Interviewer: What is the target, and where is the site?

Designer: It is the DDE-1 domain of human Tigger transposable element-derived protein 2. The site spans helices, strands and loops, mixing nonpolar side chains with lysines and serines. Every structure and binding outcome here is computed, not measured.

Interviewer: The target sequence is: LQPEQIYGADQTGLFWKCLPSRTLTLETDQSTSGCRSSRERIIIMCCANATGLHKLNLCVVGKAKKPRAFKGTDLSNLPVTYYSQKGAWIEQSVFRQWFEKYFVPQVQKHLKSKGLLEKAVLLLDFPPARPNEEMLSSDDGRIIVKYLPPNVTSLIQPMSQGVLATVKRYYRAGLLQKYMDEGNDPKIFWKNLTVLDAIYEVSRAWNMVKSSTITKAW

The starting 70-residue minibinder is: GLSRAERLELMEQLLRELEAEDRRRREAGLGDARSAAVAYSVELIRIALAVIRYANEIREREANGEDPDQ

Predicted structure:
């Protein structure tokens, strides 16, 4: 396998109504500077190959099956793959569906466009909630999952927390810019911010991550 | 903690040890679960090393003033 055929993924929670964390402030809480008491959280999962040349659209998991913010939106044009789950986290069924319906076809298309054999591996830390490796392969068996054992994870991390932190930093900077551009009172800004806005902002943040940043994070 | 070079060296050492064990088990005609686990680990570490070596090439290009996104 070549580095173009080796993928990594990891997930994080995003409190999407938050500005940069140093801006959490006083009891007055009337500033734009922090997370309110809001616990509005989505899960994002980043996935890219080791070269960073193929960044897949983010996987976003929220609680609502049909968020009101999506009304009037062509869901096929979203810049992410959206799933719902009661706890807003990636359980086995969400991960399997994402793998089979999105990851495999996207990887096949990318490798074909590069003139490479449509064979790949997705390297993951071993999470308790993800399916067994044997349950995760393409129909032809050429695209598979491997969970890293502890003696390997001490030396290498696919899609490290540093990449996820970079995405969050870009997201919050973009959100701050949106606030400043609108010129609204902070309460109005937070009231009007939708999960759809957050999806576009976090997708933009992911697109800003350079290929070399992804590669070096391994 | 370990430096990047130290991590690479440790992973290369781990691979050499596992490849030797894999060879010994294959030459002995062993097909048990332990032998399958050794072969699995060899394949996995080879994949991880390919990524690490590529990442080092990218870092080297940056150190030489080249565009790392090629």
């Amino acid at each position: 396998l070549q580095p173009e055929q080796i993928y990594g993924a990891d997930q994080t929670g995003l409190f999407w109504k938050c500005l940069p964390s140093r801006t959490l402030t006083l009891e007055t809480d009337q500033s734009t500077s922090g997370c309110r008491s809001s616990r509005e959280r989505i899960i994002i999962m980043c996935c890219a190959n080791a070269t960073g040349l193929h960044k897949l659209n983010l996987c976003v998991v929220g609680k609502a099956k049909k968020p009101r913010a999506f009304k009037g939106t062509d869901l096929s044009n979203l810049p992410v793959t959206y799933y719902s789950q009661k706890g807003a986290w990636i359980e086995q069924s969400v991960f399997r569906q994402w793998f089979e319906k999105y990851f495999v076809p996207q990887v096949q298309k990318h490798l074909k466009s590069k003139g490479l054999l449509e064979k790949a591996v997705l390297l993951l830390d071993f999470p308790p909630a993800r399916p067994n490796e044997e349950m995760l392969s393409s129909d032809d068996g050429r695209i598979i999952v491997k969970y890293l054992p502890p003696n390997v994870t001490s030396l290498i991390q696919p899609m490290s927390q540093g990449v996820l932190a970079t995405v969050k930093r870009y997201y919050r900077a973009g959100l701050l810019q949106k606030y400043m551009d609108e010129g609204n009172d902070p309460k109005i800004f937070w009231k009007n911010l939708t999960v759809l806005d957050a999806i576009y902002e976090v997708s933009r943040a992911w697109n800003m991550v350079k290929s070399s940043t992804i590669t070096k994070a391994w | 903690g370990l430096s990047r070079a130290e991590r690479l060296e440790l992973m290369e050492q781990l691979l050499r040890e596992l490849e030797a064990e894999d060879r010994r088990r294959r030459e002995a005609g062993l097909g048990d679960a332990r032998s399958a686990a050794v072969a699995y680990s060899v394949e996995l570490i080879r994949i991880a090393l390919a990524v690490i070596r590529y990442a080092n090439e990218i870092r080297e290009r940056e150190a030489n003033g080249e565009d790392p996104d090629q």

The best design so far is the parent. Its Ala48, in helix 2, touches target Ile156. What happens to binding with p.Ala48Val?

Designer: Predicted binding stays put, and so does the parent. Valine still meets target Ile156, apparently reaching nothing new.

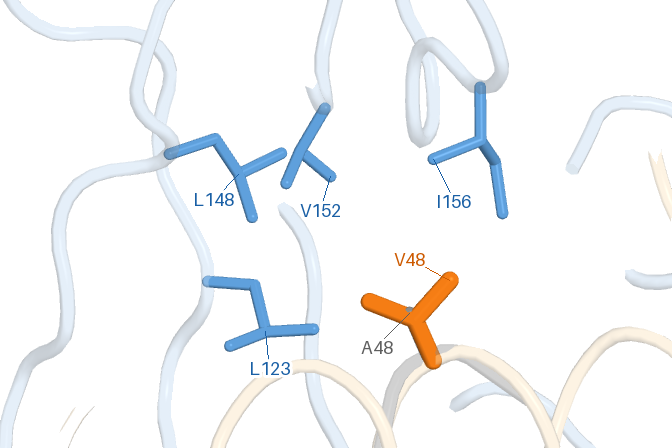
Binder p.Ala48Val near target Leu148 and Ile156, with the old side chain gray, the new orange and target residues blue. Only one of the repeated predictions is pictured each time, with dashes for its possible hydrogen bonds; only those that persist from model to model count as bonds in the text.

Interviewer: Binder Met11 contacts target Leu155 and Ile156, Arg46 has no lasting partner, and Ile58 grazes target Ser212, Thr215 and Lys216. Which way does p.Met11Leu + p.Arg46Glu + p.Ile58Ala shift affinity?

Designer: Downward, in the prediction. Leucine loses target Ile156, alanine only brushes Thr215, and glutamate stays unengaged. Thinner packing may be responsible, but no mutation is isolated.

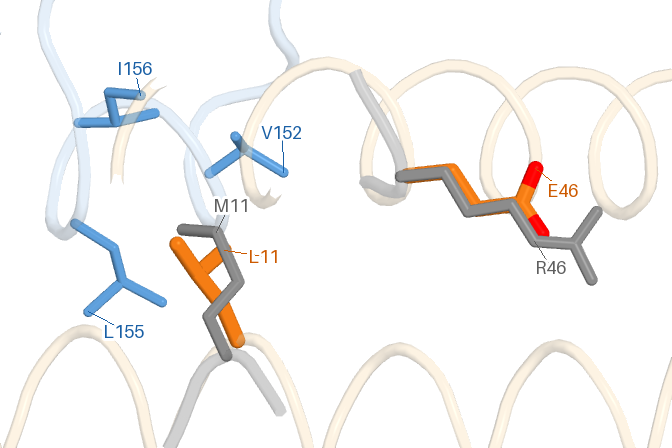
Binder p.Met11Leu + p.Arg46Glu, with target Leu155 and Ile156.

Interviewer: Binder Leu14 skims target Asn151, Leu44 rests against target Lys146, Leu148 and Pro149, and Tyr54 against target Pro3, Thr51 and Thr215. Is complex formation favored or disfavored by p.Leu14Asn + p.Leu44Asp + p.Tyr54Ala?

Designer: Strongly disfavored in the model, with no reliable placement of the binder. Putting charge in a nonpolar patch and removing an aromatic ring could both hurt.

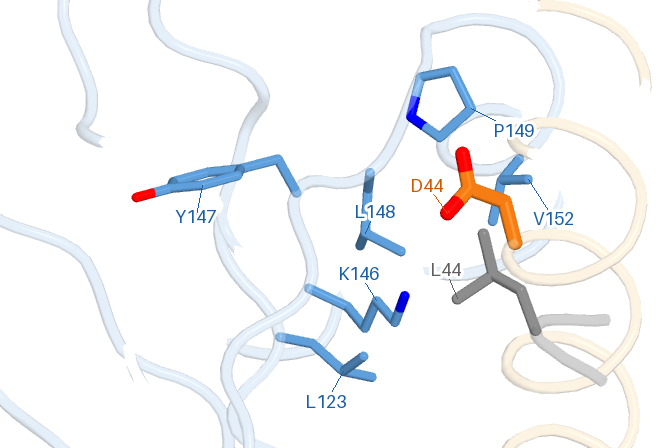
Binder p.Leu44Asp, with target Lys146, Leu148 and Pro149.

Interviewer: Binder Ala48 and Tyr54 have the contacts described, and Asp69, in a loop, hydrogen-bonds to the backbone of target Ser212. Does p.Ala48Trp + p.Tyr54Gln + p.Asp69Glu tighten or loosen the complex?

Designer: It greatly loosens the modelled complex, again leaving the pose uncertain. Tryptophan may be too bulky, and both large drops involve losing binder Tyr54, though never alone.

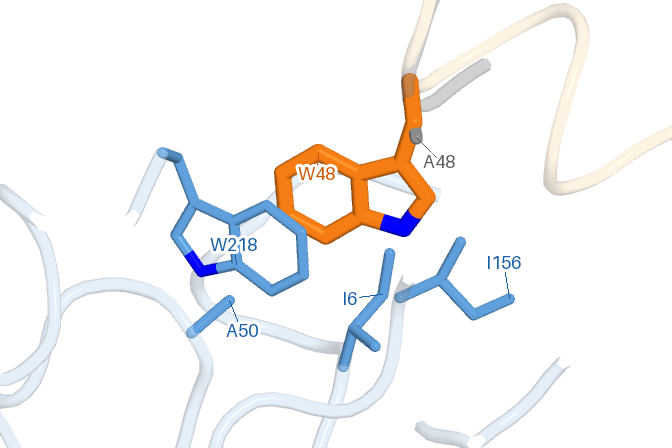
Binder p.Ala48Trp near target Ile156 and Trp218, with the old binder laid onto the new pose.

Interviewer: Binder Ala50, in helix 2, just reaches target Pro3 and Ile6. Does p.Ala50Trp leave binding unchanged?

Designer: No, predicted binding goes down. Tryptophan covers target Leu1, Gln2, Pro3 and Ile6, but binder Leu44 loses target Pro149, and binder Val51 loses target Ile156. The ring may nudge the helix out of place.

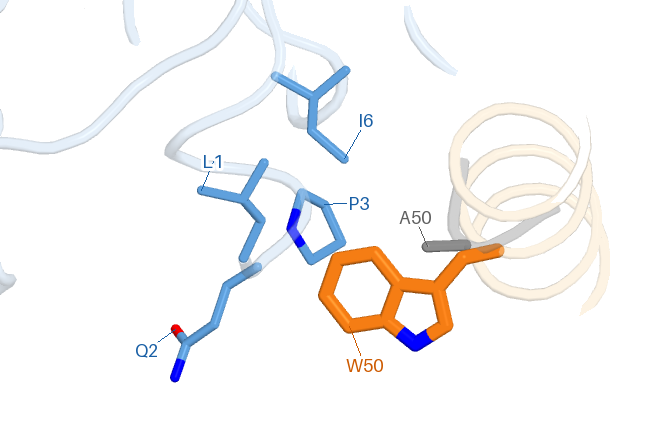
Binder p.Ala50Trp, with target Leu1, Gln2, Pro3 and Ile6.

Interviewer: Binder Met11 and Ala48 share target Ile156, while Leu44 lies on target Lys146, Leu148 and Pro149. What happens with p.Met11Val + p.Leu44Trp + p.Ala48Met?

Designer: Predicted binding increases, making this the parent. Valine keeps target Leu155 and Ile156. Tryptophan adds target Leu123, Tyr147, Ile156 and Pro158, hydrogen-bonding to the Ile156 backbone, and methionine extends to target Gln157, Pro158 and Trp218. Fuller nonpolar packing probably helps, though the credit belongs to the set.

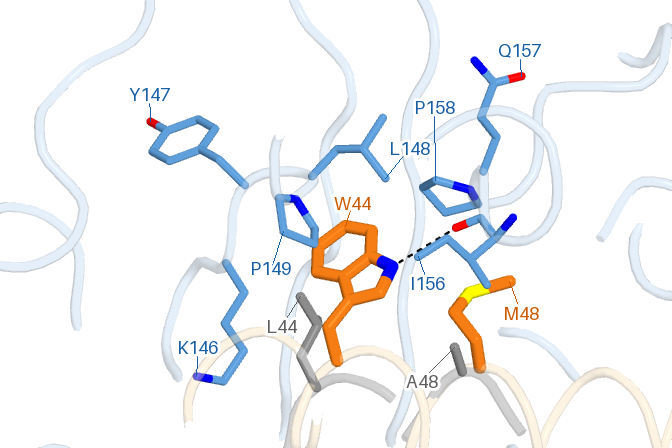
Binder p.Leu44Trp + p.Ala48Met, with target Tyr147, Ile156 and Pro158.

Interviewer: Binder Trp44 now has that broad footprint, and Ala50 grazes target Pro3. Which way does p.Trp44Val + p.Ala50Pro move affinity?

Designer: Slightly upward in the model, and both are carried forward. Valine touches only target Pro149, proline still grazes target Pro3, and binder Ser41, Ile45 and Met48 gain target Pro149, Val152 and Leu148, respectively. The helix may settle differently, but the contacts don't clearly explain the gain.

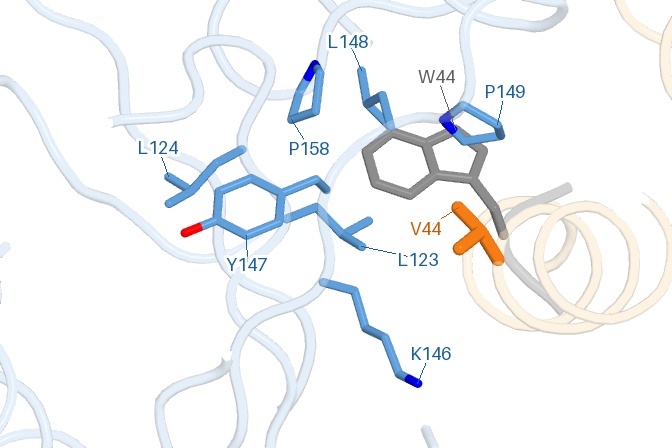
Binder p.Trp44Val, with target Lys146, Leu148 and Pro149.

Interviewer: Binder Leu18, in helix 1, brushes target Asn151. Does p.Leu18His favor or disfavor the complex?

Designer: Neither, by prediction, so the parent stands. Histidine hydrogen-bonds to that asparagine, perhaps merely replacing bonds to water.

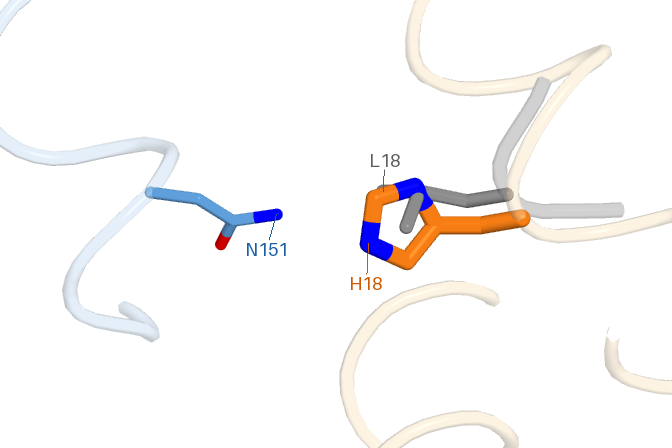
Binder p.Leu18His beside target Asn151.

Interviewer: Binder Ile52, in helix 2, leans on target Ile156. Does p.Ile52Met tighten or loosen things?

Designer: Neither; modelled binding is about the same, and isoleucine stays. Methionine meets the same residue, plausibly an even hydrophobic trade.

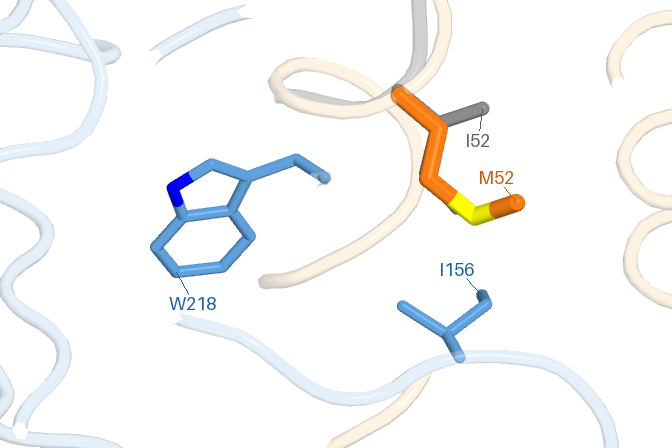
Binder p.Ile52Met, with target Ile156 and Trp218.

Interviewer: Binder Leu14 skims target Asn151 and Val152, while Asp69 touches target Lys210 and hydrogen-bonds to Ser211 and Ser212. Is binding unchanged by p.Leu14Val + p.Asp69Leu?

Designer: No, it is predicted to fall. Valine remains peripheral, and the new leucine holds no stable contact. Its side chain cannot hydrogen-bond, which may matter, but either mutation could be responsible.

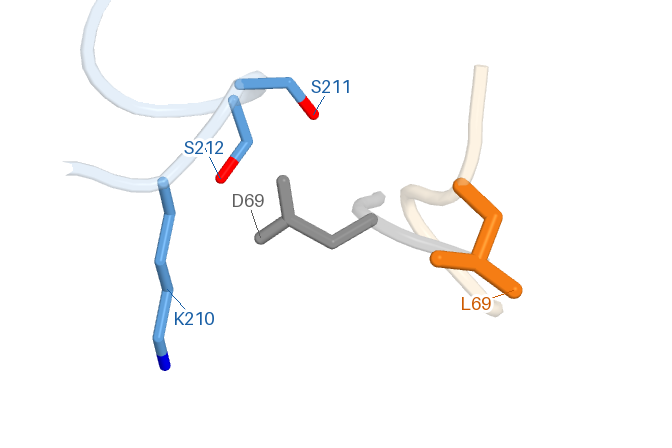
Binder p.Asp69Leu, with target Lys210, Ser211 and Ser212.

Interviewer: Binder Arg59, in helix 2, lies against target Lys216 and hydrogen-bonds to its backbone. What does p.Arg59Val do?

Designer: Computed binding increases slightly, giving a new parent. Valine keeps the packing without the hydrogen bond. Removing a positive charge beside lysine may outweigh that loss.

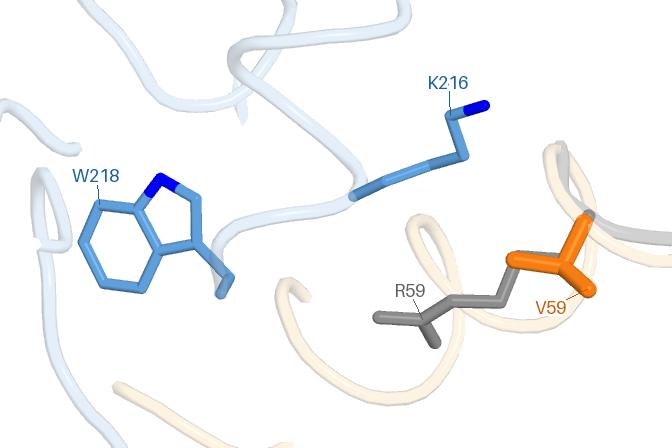
Binder p.Arg59Val, with target Lys216 and Trp218.

Interviewer: Binder Tyr40 contacts target Lys146 and hydrogen-bonds to the Tyr147 backbone, while binder Pro50 brushes target Leu1 and Pro3. Where does p.Tyr40Trp + p.Pro50Tyr send affinity?

Designer: Downward, the model predicts. Tryptophan spreads over target Met135 and Lys146 through Leu148 without that bond, and tyrosine covers target Gln2, Pro3 and Ile6. Binder Arg7 loses its bonds to the target backbone. As with p.Ala50Trp, bulk may displace the binder, though here it isn't isolated.

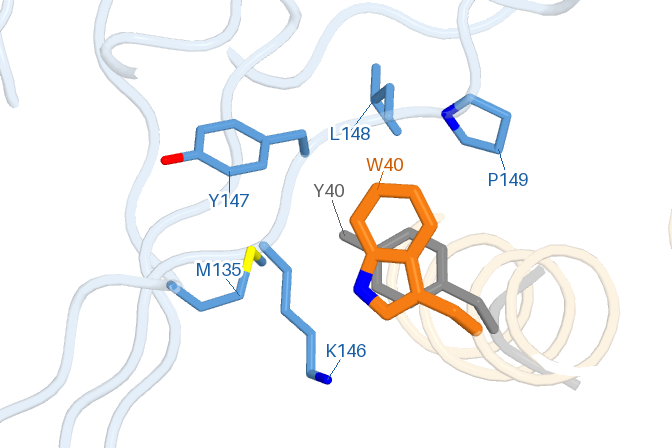
Binder p.Tyr40Trp, with target Met135, Lys146 and Tyr147.

Interviewer: Binder Ile52 still rests on target Ile156. Is association favored or disfavored by p.Ile52Leu?

Designer: Neither, in the model, so the parent remains. Leucine keeps that contact, suggesting that the exact shape matters little among similarly sized hydrophobic residues.

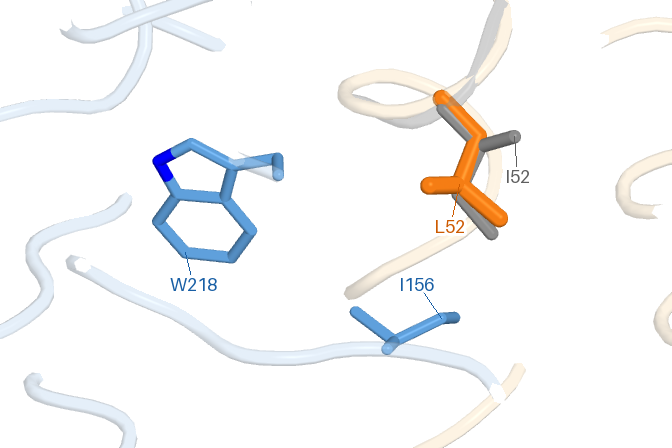
Binder p.Ile52Leu, with target Ile156 and Trp218.

Interviewer: Beyond that isoleucine contact, binder Glu62 forms a salt bridge with target Lys216. Does p.Ile52Trp + p.Glu62Trp tighten or loosen the complex?

Designer: It loosens the predicted complex. Binder Trp52 meets target Leu155, Ile156 and Trp218, and Trp62 meets target Ser212, Thr215 and Lys216. However, the salt bridge and binder Arg7's bonds to the target backbone vanish, possibly costing more than the rings provide.

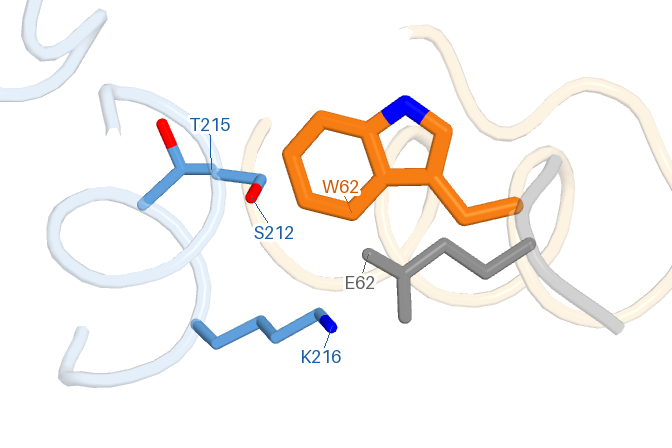
Binder p.Glu62Trp, with target Ser212, Thr215 and Lys216.

Interviewer: Binder Ile45 touches target Val152, and Asp69 still bonds to target Ser211 and Ser212. Does p.Ile45Leu + p.Asp69Glu leave binding unchanged?

Designer: Yes, predicted binding is about level, and the parent stays. Leucine keeps target Val152, while glutamate leaves the serines and grazes target Thr51 and Leu53. Those hydrogen bonds therefore seem dispensable, so their loss alone hardly explains the drop with p.Leu14Val + p.Asp69Leu.

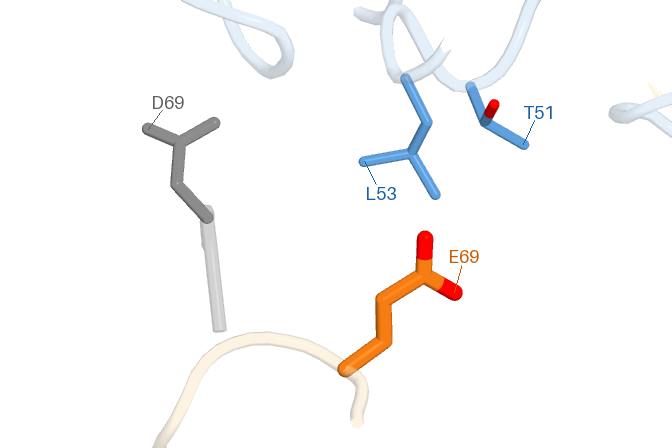
Binder p.Asp69Glu near target Thr51 and Leu53, with the old binder laid onto the new pose.

Interviewer: Which design is best across these steps?

Designer: The one carrying p.Met11Val + p.Leu44Val + p.Ala48Met + p.Ala50Pro + p.Arg59Val. It is predicted to bind far better than the start, with moderate confidence in the interface.

Its sequence is: GLSRAERLELVEQLLRELEAEDRRRREAGLGDARSAAVAYSVEVIRIMLPVIRYANEIVEREANGEDPDQ

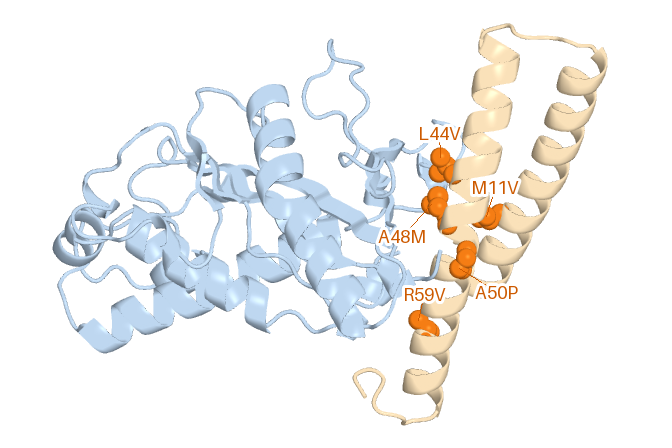
The final complex, with the target pale blue, the binder pale orange and side chains that differ from the start as orange spheres.

Interviewer: What does this target want from a binder?

Designer: The predictions favor a nonpolar face on helix 2. Binder Val44, Ile45, Met48 and Ile52 cover target Leu148, Pro149, Val152 and Ile156, with leucine or methionine also serving at 52. Binder Ile47 and Val51 meet target Ile6, and the Tyr54 ring meets target Pro3, Thr51 and Thr215.

Around that face, the models favor binder glutamates at 43 and 62 opposite target Lys146 and Lys216, valine slightly over arginine at 59, and Arg7 and Tyr40 bonding to the target backbone. They argue against a large aromatic at binder position 50. Less certainly, because the mutations come in groups, they disfavor charge at 44, losing the ring at 54, and tryptophan at 40, 48, 52 or 62.